A helical minibinder on the surface of Helicobacter FliJ

The surface that the binder covered on FliJ, a flagellar protein of Helicobacter, consisted of two helices and the loop joining them. Aromatic side chains clustered near the loop, and aliphatic ones ran along the helices, bordered by polar and charged groups. The binder, an 82-residue miniprotein, laid two helices of its own against this surface. All structures, and every verdict on whether binding rose, fell or held, came from computation rather than measurement.

Target sequence: MKTKFDQLINAQKRKLDMCEMQIVRHNNEIAALQSQISALIDQISKMQIPKGGSFDVFLQANARKRVLVSDIDSHQARISAHKAEISKLEALYRTLYLEYEKLKHIQEKERENIIKAFKKRESKELDEIAILLHKKERA

Starting binder sequence: DDDDDDDEEEIEEEIEERLEVFLRQLTDDIDRLRRMKRRAEDEGDDDSEKLVEQLEELLDQIQKEDIAQGFDWVEEALEEAR

Here is the predicted structure of the unmutated complex.
């Protein structure tokens, strides 16, 4: 009985740990994407369109800037997807934590019942010994 | 003489059309960056606040400098056509 509840509680705790690890993984991806967005913004801000030259040079510089803006947009969409996954994992974590707490509560109630039954039996045995000792004194 | 005037006018029209395309594309990019900024403002965390500041600075730069650069290119292109 004790070993069975311990195994169930430990299995539930491993599920909680797995959920936490997945959240950390998503947060690490978000941090990497945020760093990439900052670098892209810095790249765009440092791009110089030459003052002179042909329209082709001007249009090529502008086309490159448009690609970088599109890359920022793409990275932000990926961040949003990771945040959505984290929200799902946080909801799952709360559910798993409730099950973990239920198992711990059941285990504590079983311990209380075992202790209570043991005390009741011990008290009954002591009464029986006292009766026997009283009978022996008369004899 | 008439041929020279027609050629110069065609070159000027092409340059103006390219400027219009550039300004339209620039407006699209500004609108996209503004939407990115609004999404970051709605998130509200510390990393999103840094992104909002970076996007504000970039928007200010683009709106103040890139439009002027487009007109400078038109001026230079017209001088080259001569």
């Amino acid at each position: 009985m004790k070993t069975k509840f311990d195994q169930l509680i430990n299995a539930q705790k491993r599920k909680l740990d797995m959920c936490e690890m997945q959240i950390v993984r998503h947060n690490n991806e978000i941090a990497a994407l945020q760093s990439q967005i900052s670098a892209l913004i810095d790249q765009i801000s440092k791009m110089q369109i030459p003052k002179g030259g042909s329209f082709d040079v001007f249009l090529q510089a502008n086309a490159r800037k448009r690609v970088l803006v599109s890359d920022i947009d793409s990275h932000q969409a990926r961040i949003s997807a990771h945040k959505a996954e984290i929200s799902k994992l946080e909801a799952l974590y709360r559910t798993l934590y409730l099950e973990y707490e239920k198992l711990k509560h059941i285990q504590e109630k079983e311990r209380e019942n075992i202790i209570k039954a043991f005390k009741k039996r011990e008290s009954k045995e002591l009464d029986e010994i006292a009766i026997l000792l009283h009978k022996k004194e008369r004899a | 003489d008439d041929d020279d005037d027609d050629d110069e006018e065609e070159i000027e029209e092409e340059i103006e059309e390219r400027l219009e395309v550039f300004l339209r594309q620039l407006t699209d990019d500004i609108d996209r960056l503004r939407r990115m900024k609004r999404r970051a403002e709605d998130e509200g965390d510390d990393d999103s606040e840094k992104l909002v500041e970076q996007l504000e600075e970039l928007l200010d730069q683009i709106q103040k400098e890139d439009i002027a650069q487009g007109f400078d290119w038109v001026e230079e292109a017209l001088e080259e056509a001569r």

Each trial changed the best design so far and was compared with it. Changes were carried forward only when predicted binding became stronger.

The first trial made R39H in the binder's first helix, where arginine formed a salt bridge with target D73 and a hydrogen bond with target Q76. Predicted binding stayed about the same. Histidine only grazed Q76, suggesting that the arginine's polar links added little net benefit, as is common when water competes for the same groups.

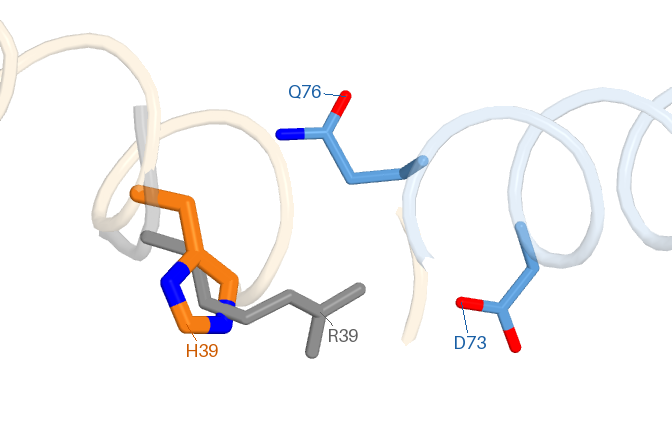
R39H beside target D73 and Q76, with the old side chain gray, the new one orange and target residues blue. Here and below, any dashes link polar atoms that lie close in one sampled model; the text follows the consensus of the predictions, so the two can differ.

The second trial combined R18L, M36I, Q54V and W73T. Binder R18 had paired with target D56, M36 had rested on target I72, D73 and Q76, Q54 had hydrogen-bonded to target S38, and W73 had covered the target's loop and F58. Computed binding went down. The bonds to D56 and S38 disappeared, I36 reached only I72, and T73 lay against target F55 and F58. The lost polar links may have contributed, but no change was isolated.

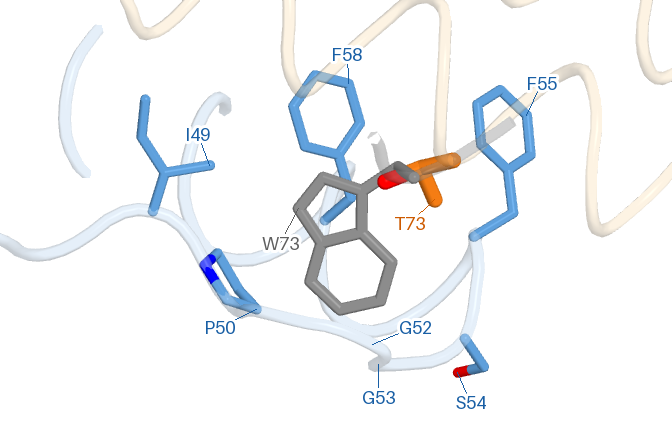
W73T with target I49, P50, F55 and F58.

The third trial, L33E, replaced a first-helix leucine that rested on target V69. Predicted binding was far weaker, and the binder could no longer be placed reliably. The likely cause was a carboxylate forced into a nonpolar contact, where it would shed water without gaining a partner.

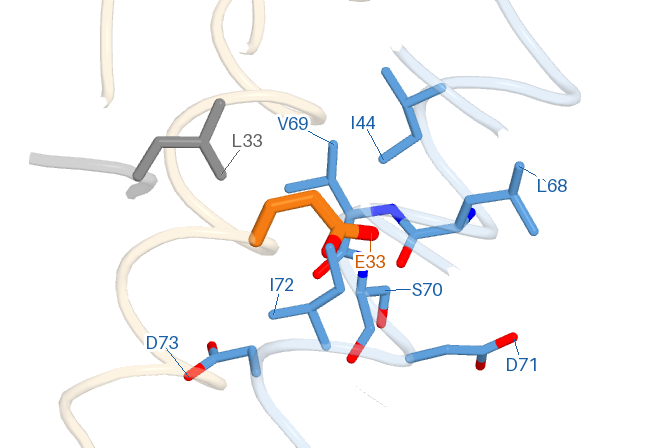
L33E laid onto the earlier design's pose, near target L68, V69 and I72.

The fourth trial made W73E in the second helix. The tryptophan had spread over target I49, G52, G53, S54 and F58 and hydrogen-bonded to the backbone of target P50. Computed binding went up, and this became the best design so far. Glutamate lay against target F55 and F58, while binder Q69 settled onto I49 and F58. Removing the bulky ring may have improved the fit, although the contacts did not show why glutamate in particular suited the site.

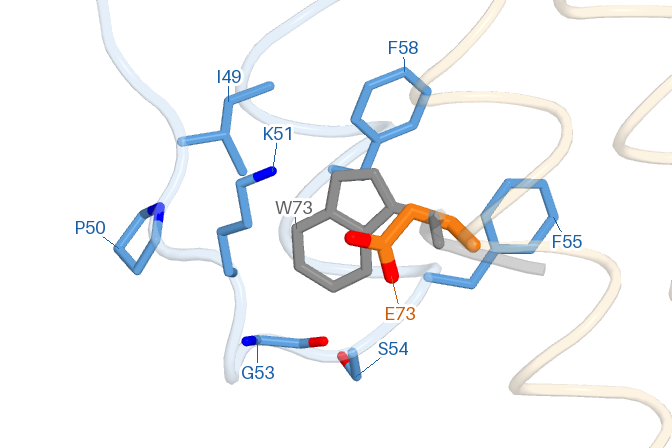
W73E with target I49, P50, F55 and F58.

R18Q, D29M, E43D and Q54K formed the fifth trial. The first three old residues had made salt bridges with target D56, R66 and K83, respectively, and Q54 had bonded to target S38. Predicted binding was essentially unchanged. Q18 hydrogen-bonded to D56, D43 and K54 kept their predecessors' polar partners, and M29 lay along target K65, R66 and V69. Each position still engaged the same patch, which plausibly explained the tie.

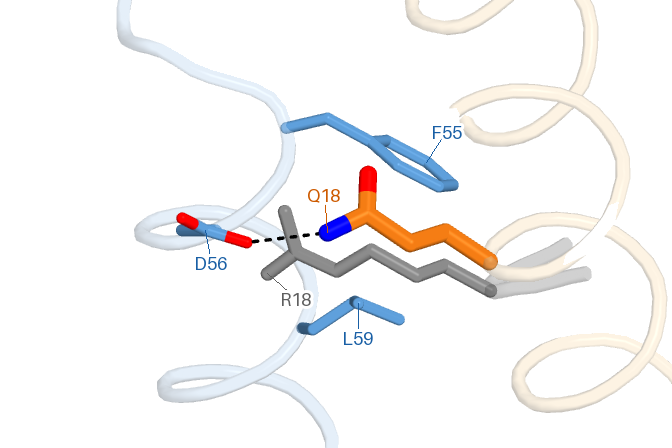
R18Q with target F55, D56 and L59.

In the sixth trial, L58T altered a second-helix leucine seated against target I41, I44 and S45. Predicted binding weakened. Threonine only skimmed the isoleucines and was probably too short and polar to cover them.

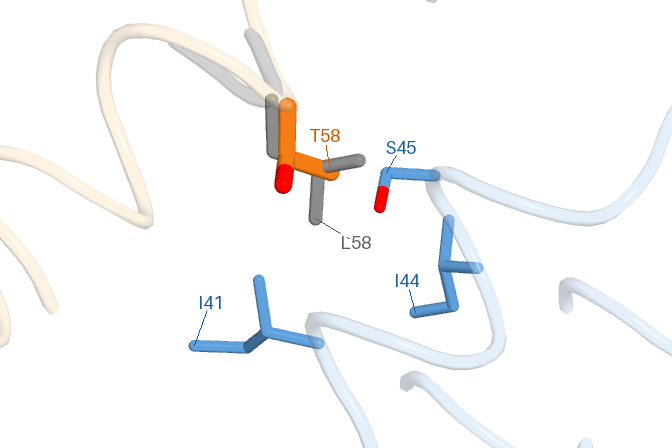
L58T with target I41, I44 and S45.

The seventh trial introduced F22I, D29K, L51K and V74A. Binder F22 had covered target F58, L59 and N62, D29 had paired with target R66, L51 had brushed target I37, I41 and Q76, and V74 had touched target F55. Computed binding fell steeply, and no dependable arrangement of the complex emerged. Smaller nonpolar side chains, a lysine facing R66 and another near the isoleucines could each have done harm.

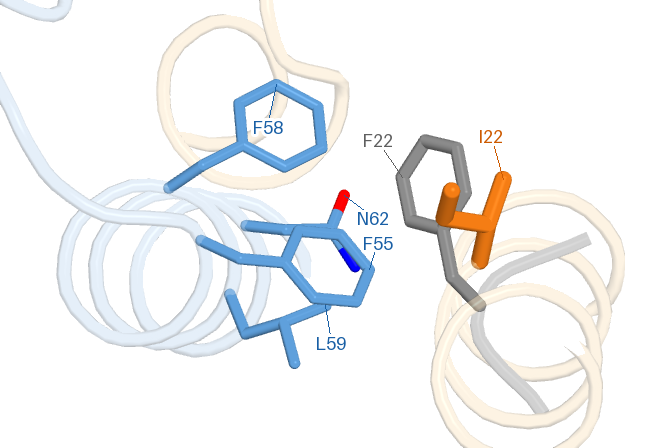
F22I laid onto the earlier design's pose, with target F55, F58, L59 and N62.

The eighth trial made F22Y, M36I, Q61K and A77V. Binder F22 had lain on the patch around target F58, M36 on that around target I72, and A77 just within reach of target F55, while Q61 had bonded to the backbone of target S45. Predicted binding held level. Tyrosine and isoleucine preserved the packing, V77 met F55 more fully, and K61 lost the backbone bond. Small gains and losses may have cancelled.

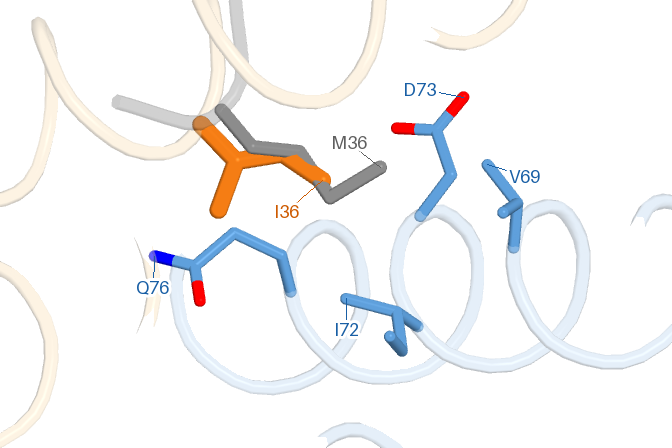
M36I with target V69, I72, D73 and Q76.

The ninth trial brought together L26M, R32T, D45S and D47T. Binder L26 had lacked a steady partner, R32 had leaned on target V69, D45 in the binder's loop had grazed target K83, and D47 had touched target Q34. Predicted binding was stronger, and all four changes joined W73E in the best design so far. M26 reached target N62 and R66 and T32 met target D73, whereas S45 and T47 made little or no contact. Added packing along the first helix was one possible reason, but credit could not be assigned.

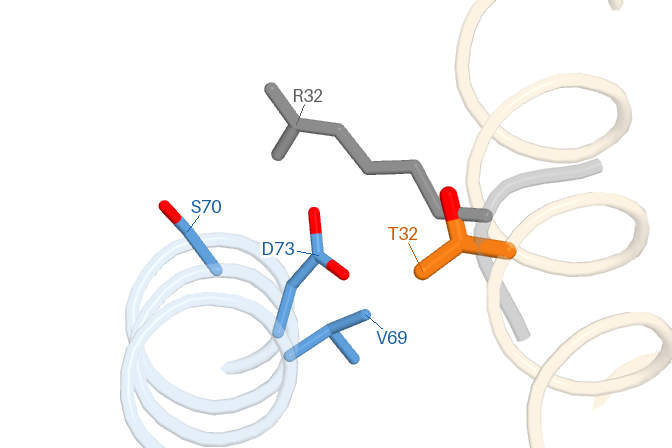
R32T with target V69, S70 and D73.

The tenth trial made I15R, L19V, L51I and Q54D. Binder I15 and L19 had brushed target F55, L51 had brushed target I37 and I41, and Q54 had bonded to the side chain and backbone of target S38. Computed binding went down sharply. I51 packed against target Q34 and I37, but R15 and V19 had no steady partners and D54 lost hold of S38. Aspartate is shorter than glutamine and its charged side chain cannot donate a hydrogen bond, which may account for part of the loss.

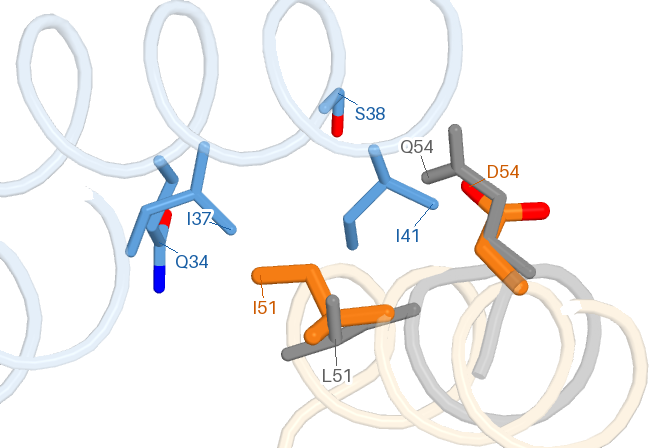
Q54D and L51I with target Q34, I37, S38 and I41.

R18F, L19T, L33Y and Q61L came in the eleventh trial. Previously R18 had paired with target D56, L19 had grazed target F55, L33 had rested on target V69, and Q61 had bonded to target S45. The result was weaker predicted binding. The binder shifted, with Y33 still on V69 and L61 now against target I49 and F58. The D56 salt bridge vanished and binder M26 left target N62 and R66, so the new nonpolar contacts perhaps came at the expense of the overall fit.

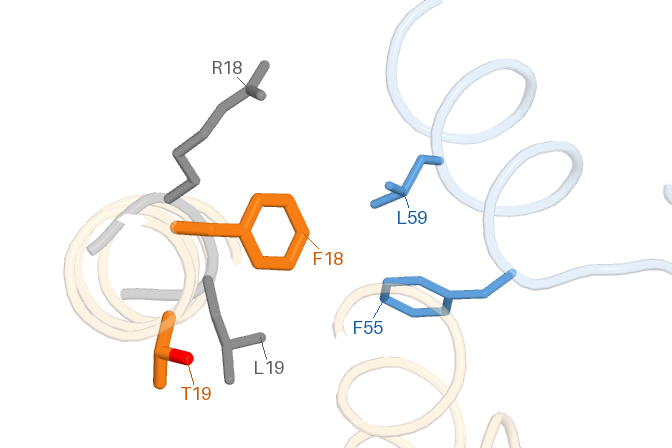
R18F and L19T with target F55 and L59, the old binder laid onto the new pose.

The twelfth trial combined M26S, Q54H and Q61N. The methionine had lain on target N62 and R66, and the glutamines had hydrogen-bonded to target S38 and S45, respectively. Predicted binding became much weaker. S26 made no lasting contact, H54 kept only target I41, and N61 bonded to target K65 instead. Loss of the S38 link again accompanied a decline, though its share was uncertain.

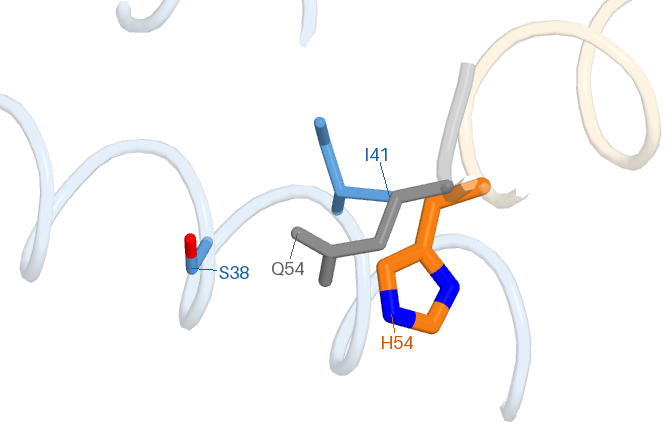
Q54H with target S38 and I41.

The thirteenth trial made D29M alone, replacing an aspartate that touched target V69 and paired with target R66. Computed binding went down. Methionine spread over target K65, R66 and V69, and binder D28 took up a salt bridge with R66, but binder M26 lost R66 and binder Q54 loosened its hold on target S38. In this setting, the new contacts apparently did not repay those given up.

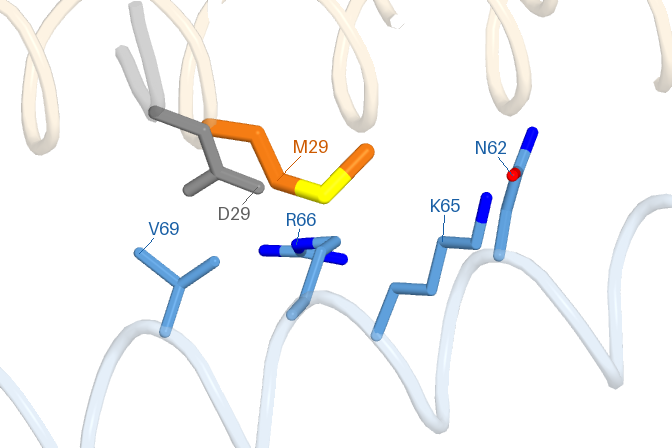
D29M with target N62, K65, R66 and V69.

The fourteenth trial joined D29M to M36V and Q61K. Binder D29 had paired with target R66, M36 had touched target I72 and Q76, and Q61 had bonded to target S45. There was no clear difference in predicted binding. M29 packed as in the previous trial, V36 met target I72, D73 and Q76, and binder R35 paired with D73. These contacts may have offset both D29M and the approach of K61 to the like-charged target K65.

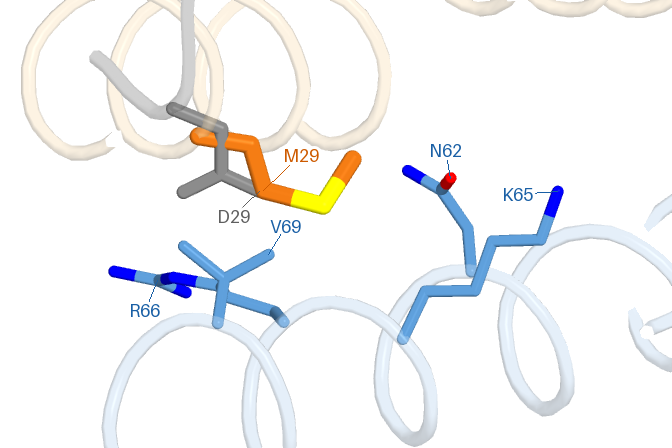
D29M among target N62, K65, R66 and V69.

The fifteenth trial made Q25T, L58I and E73R. Binder Q25 had touched target R66, L58 had covered target I41 and I44, and E73 had lain on target F55 and F58. Computed binding dropped a long way. T25 and I58 kept the same partners, and R73 added backbone hydrogen bonds to target P50, K51 and S54, yet binder Q54 no longer bonded to target S38. That loss, a positive charge beside target K51, or the poorer helix-forming tendency of threonine and isoleucine might have been responsible.

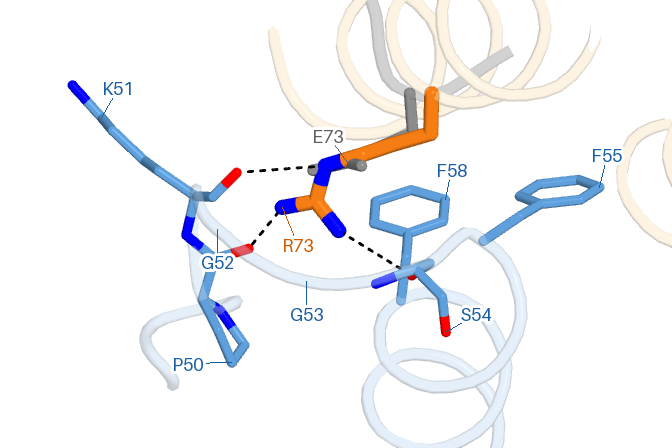
E73R with target P50, K51, S54, F55 and F58.

The sixteenth trial made R18Q, M36V and A40N along the first helix. Binder R18 had covered target F55 and L59 and paired with target D56, M36 had touched target I72 and Q76, and A40 had lacked a steady partner. Predicted binding strengthened, and all three changes entered the best design so far. Q18 and V36 retained the packing, the D56 salt bridge was lost, N40 hydrogen-bonded to Q76, and binder R35 paired with target D73. The asparagine's bond was a plausible contributor, though A40N was not tested alone.

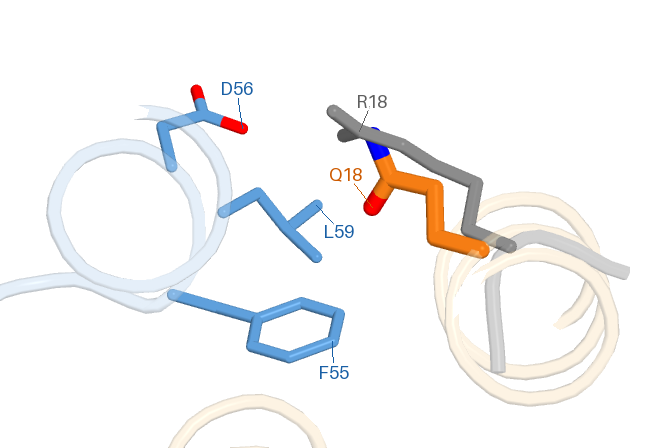
R18Q beside target F55, D56 and L59.

V36S, R39S, S48Q and L55A made up the seventeenth trial. Binder V36 had rested on target I72 and Q76, R39 on Q76 as well, and L55 on target I41, while S48 had grazed target Q34. Predicted binding was far weaker, and the binder's position became uncertain. Trimming valine and leucine probably removed nonpolar support from both helices at once, although the other changes may also have mattered.

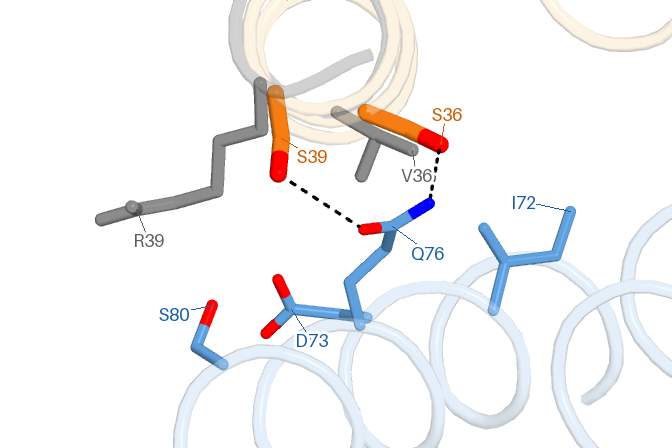
V36S and R39S with target I72, D73, Q76 and S80.

The eighteenth trial introduced D4T, F22Y and S48A. Binder D4 had made no regular contact, F22 had covered target F58, L59 and N62, and S48 had skimmed target Q34. Computed binding stayed roughly where it was. T4 and A48 had no steady partners, tyrosine covered the same patch, and binder Q25 gained a hydrogen bond to N62. Either aromatic ring seemed to serve.

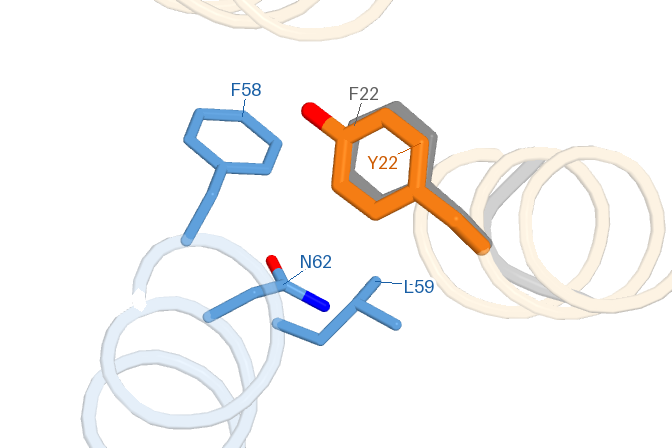
F22Y with target F58, L59 and N62.

The nineteenth trial made D29M, R39Q and Q54K. Binder D29 had paired with target R66, R39 had leaned on target Q76, and Q54 had bonded to target S38 while touching target I41. Predicted binding was about equal. M29 traded its salt bridge for broader packing, Q39 stayed on Q76, and K54 kept the S38 bonds and added a salt bridge with target D42. Lysine, a long hydrogen-bond donor, appeared able to stand in for glutamine.

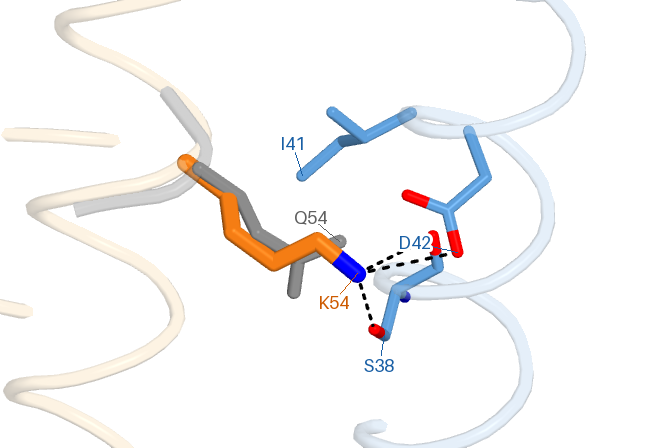
Q54K with target S38, I41 and D42.

The design from the sixteenth trial was the best overall. It carried R18Q, L26M, R32T, M36V, A40N, D45S, D47T and W73E. Its predicted binding was far stronger than that of the starting design, and its interface was modelled with confidence.

Final binder sequence: DDDDDDDEEEIEEEIEEQLEVFLRQMTDDIDTLRRVKRRNEDEGSDTSEKLVEQLEELLDQIQKEDIAQGFDEVEEALEEAR

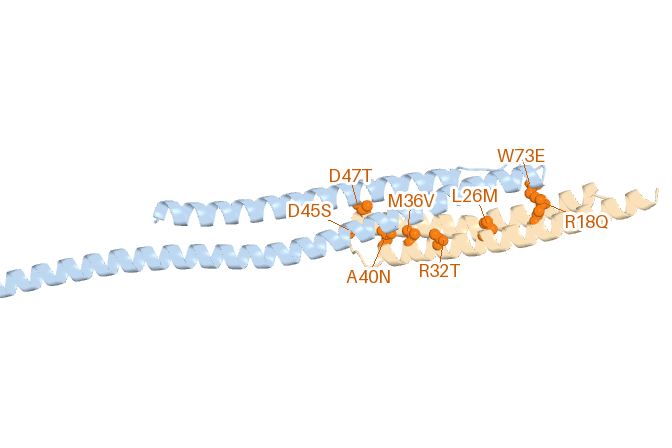
The final complex, with the target pale blue, the binder pale orange and side chains that differ from the start as orange spheres.

The predictions favored nonpolar cover on both target helices: binder leucines at 33, against target V69, and at 55 and 58, around target I41 and I44. Single changes supported this most directly at 33 and 58. Phenylalanine or tyrosine at binder position 22 suited target F58 and L59, and valine, isoleucine or methionine at 36 could cover target I72. At binder position 73, beside target F55 and F58, glutamate was preferred to tryptophan.

Around this core, the predictions favored aspartate at binder position 29, facing target R66, although methionine was tolerated in some combinations. Grouped changes pointed, less certainly, to a long donor such as glutamine or lysine at 54 for target S38, and to asparagine at 40 for target Q76. The salt bridges of binder R18 and R39 appeared dispensable. The changes to avoid, by these predictions, were those that put charged or small polar side chains into the nonpolar contacts or broke the hydrogen bonding to target S38.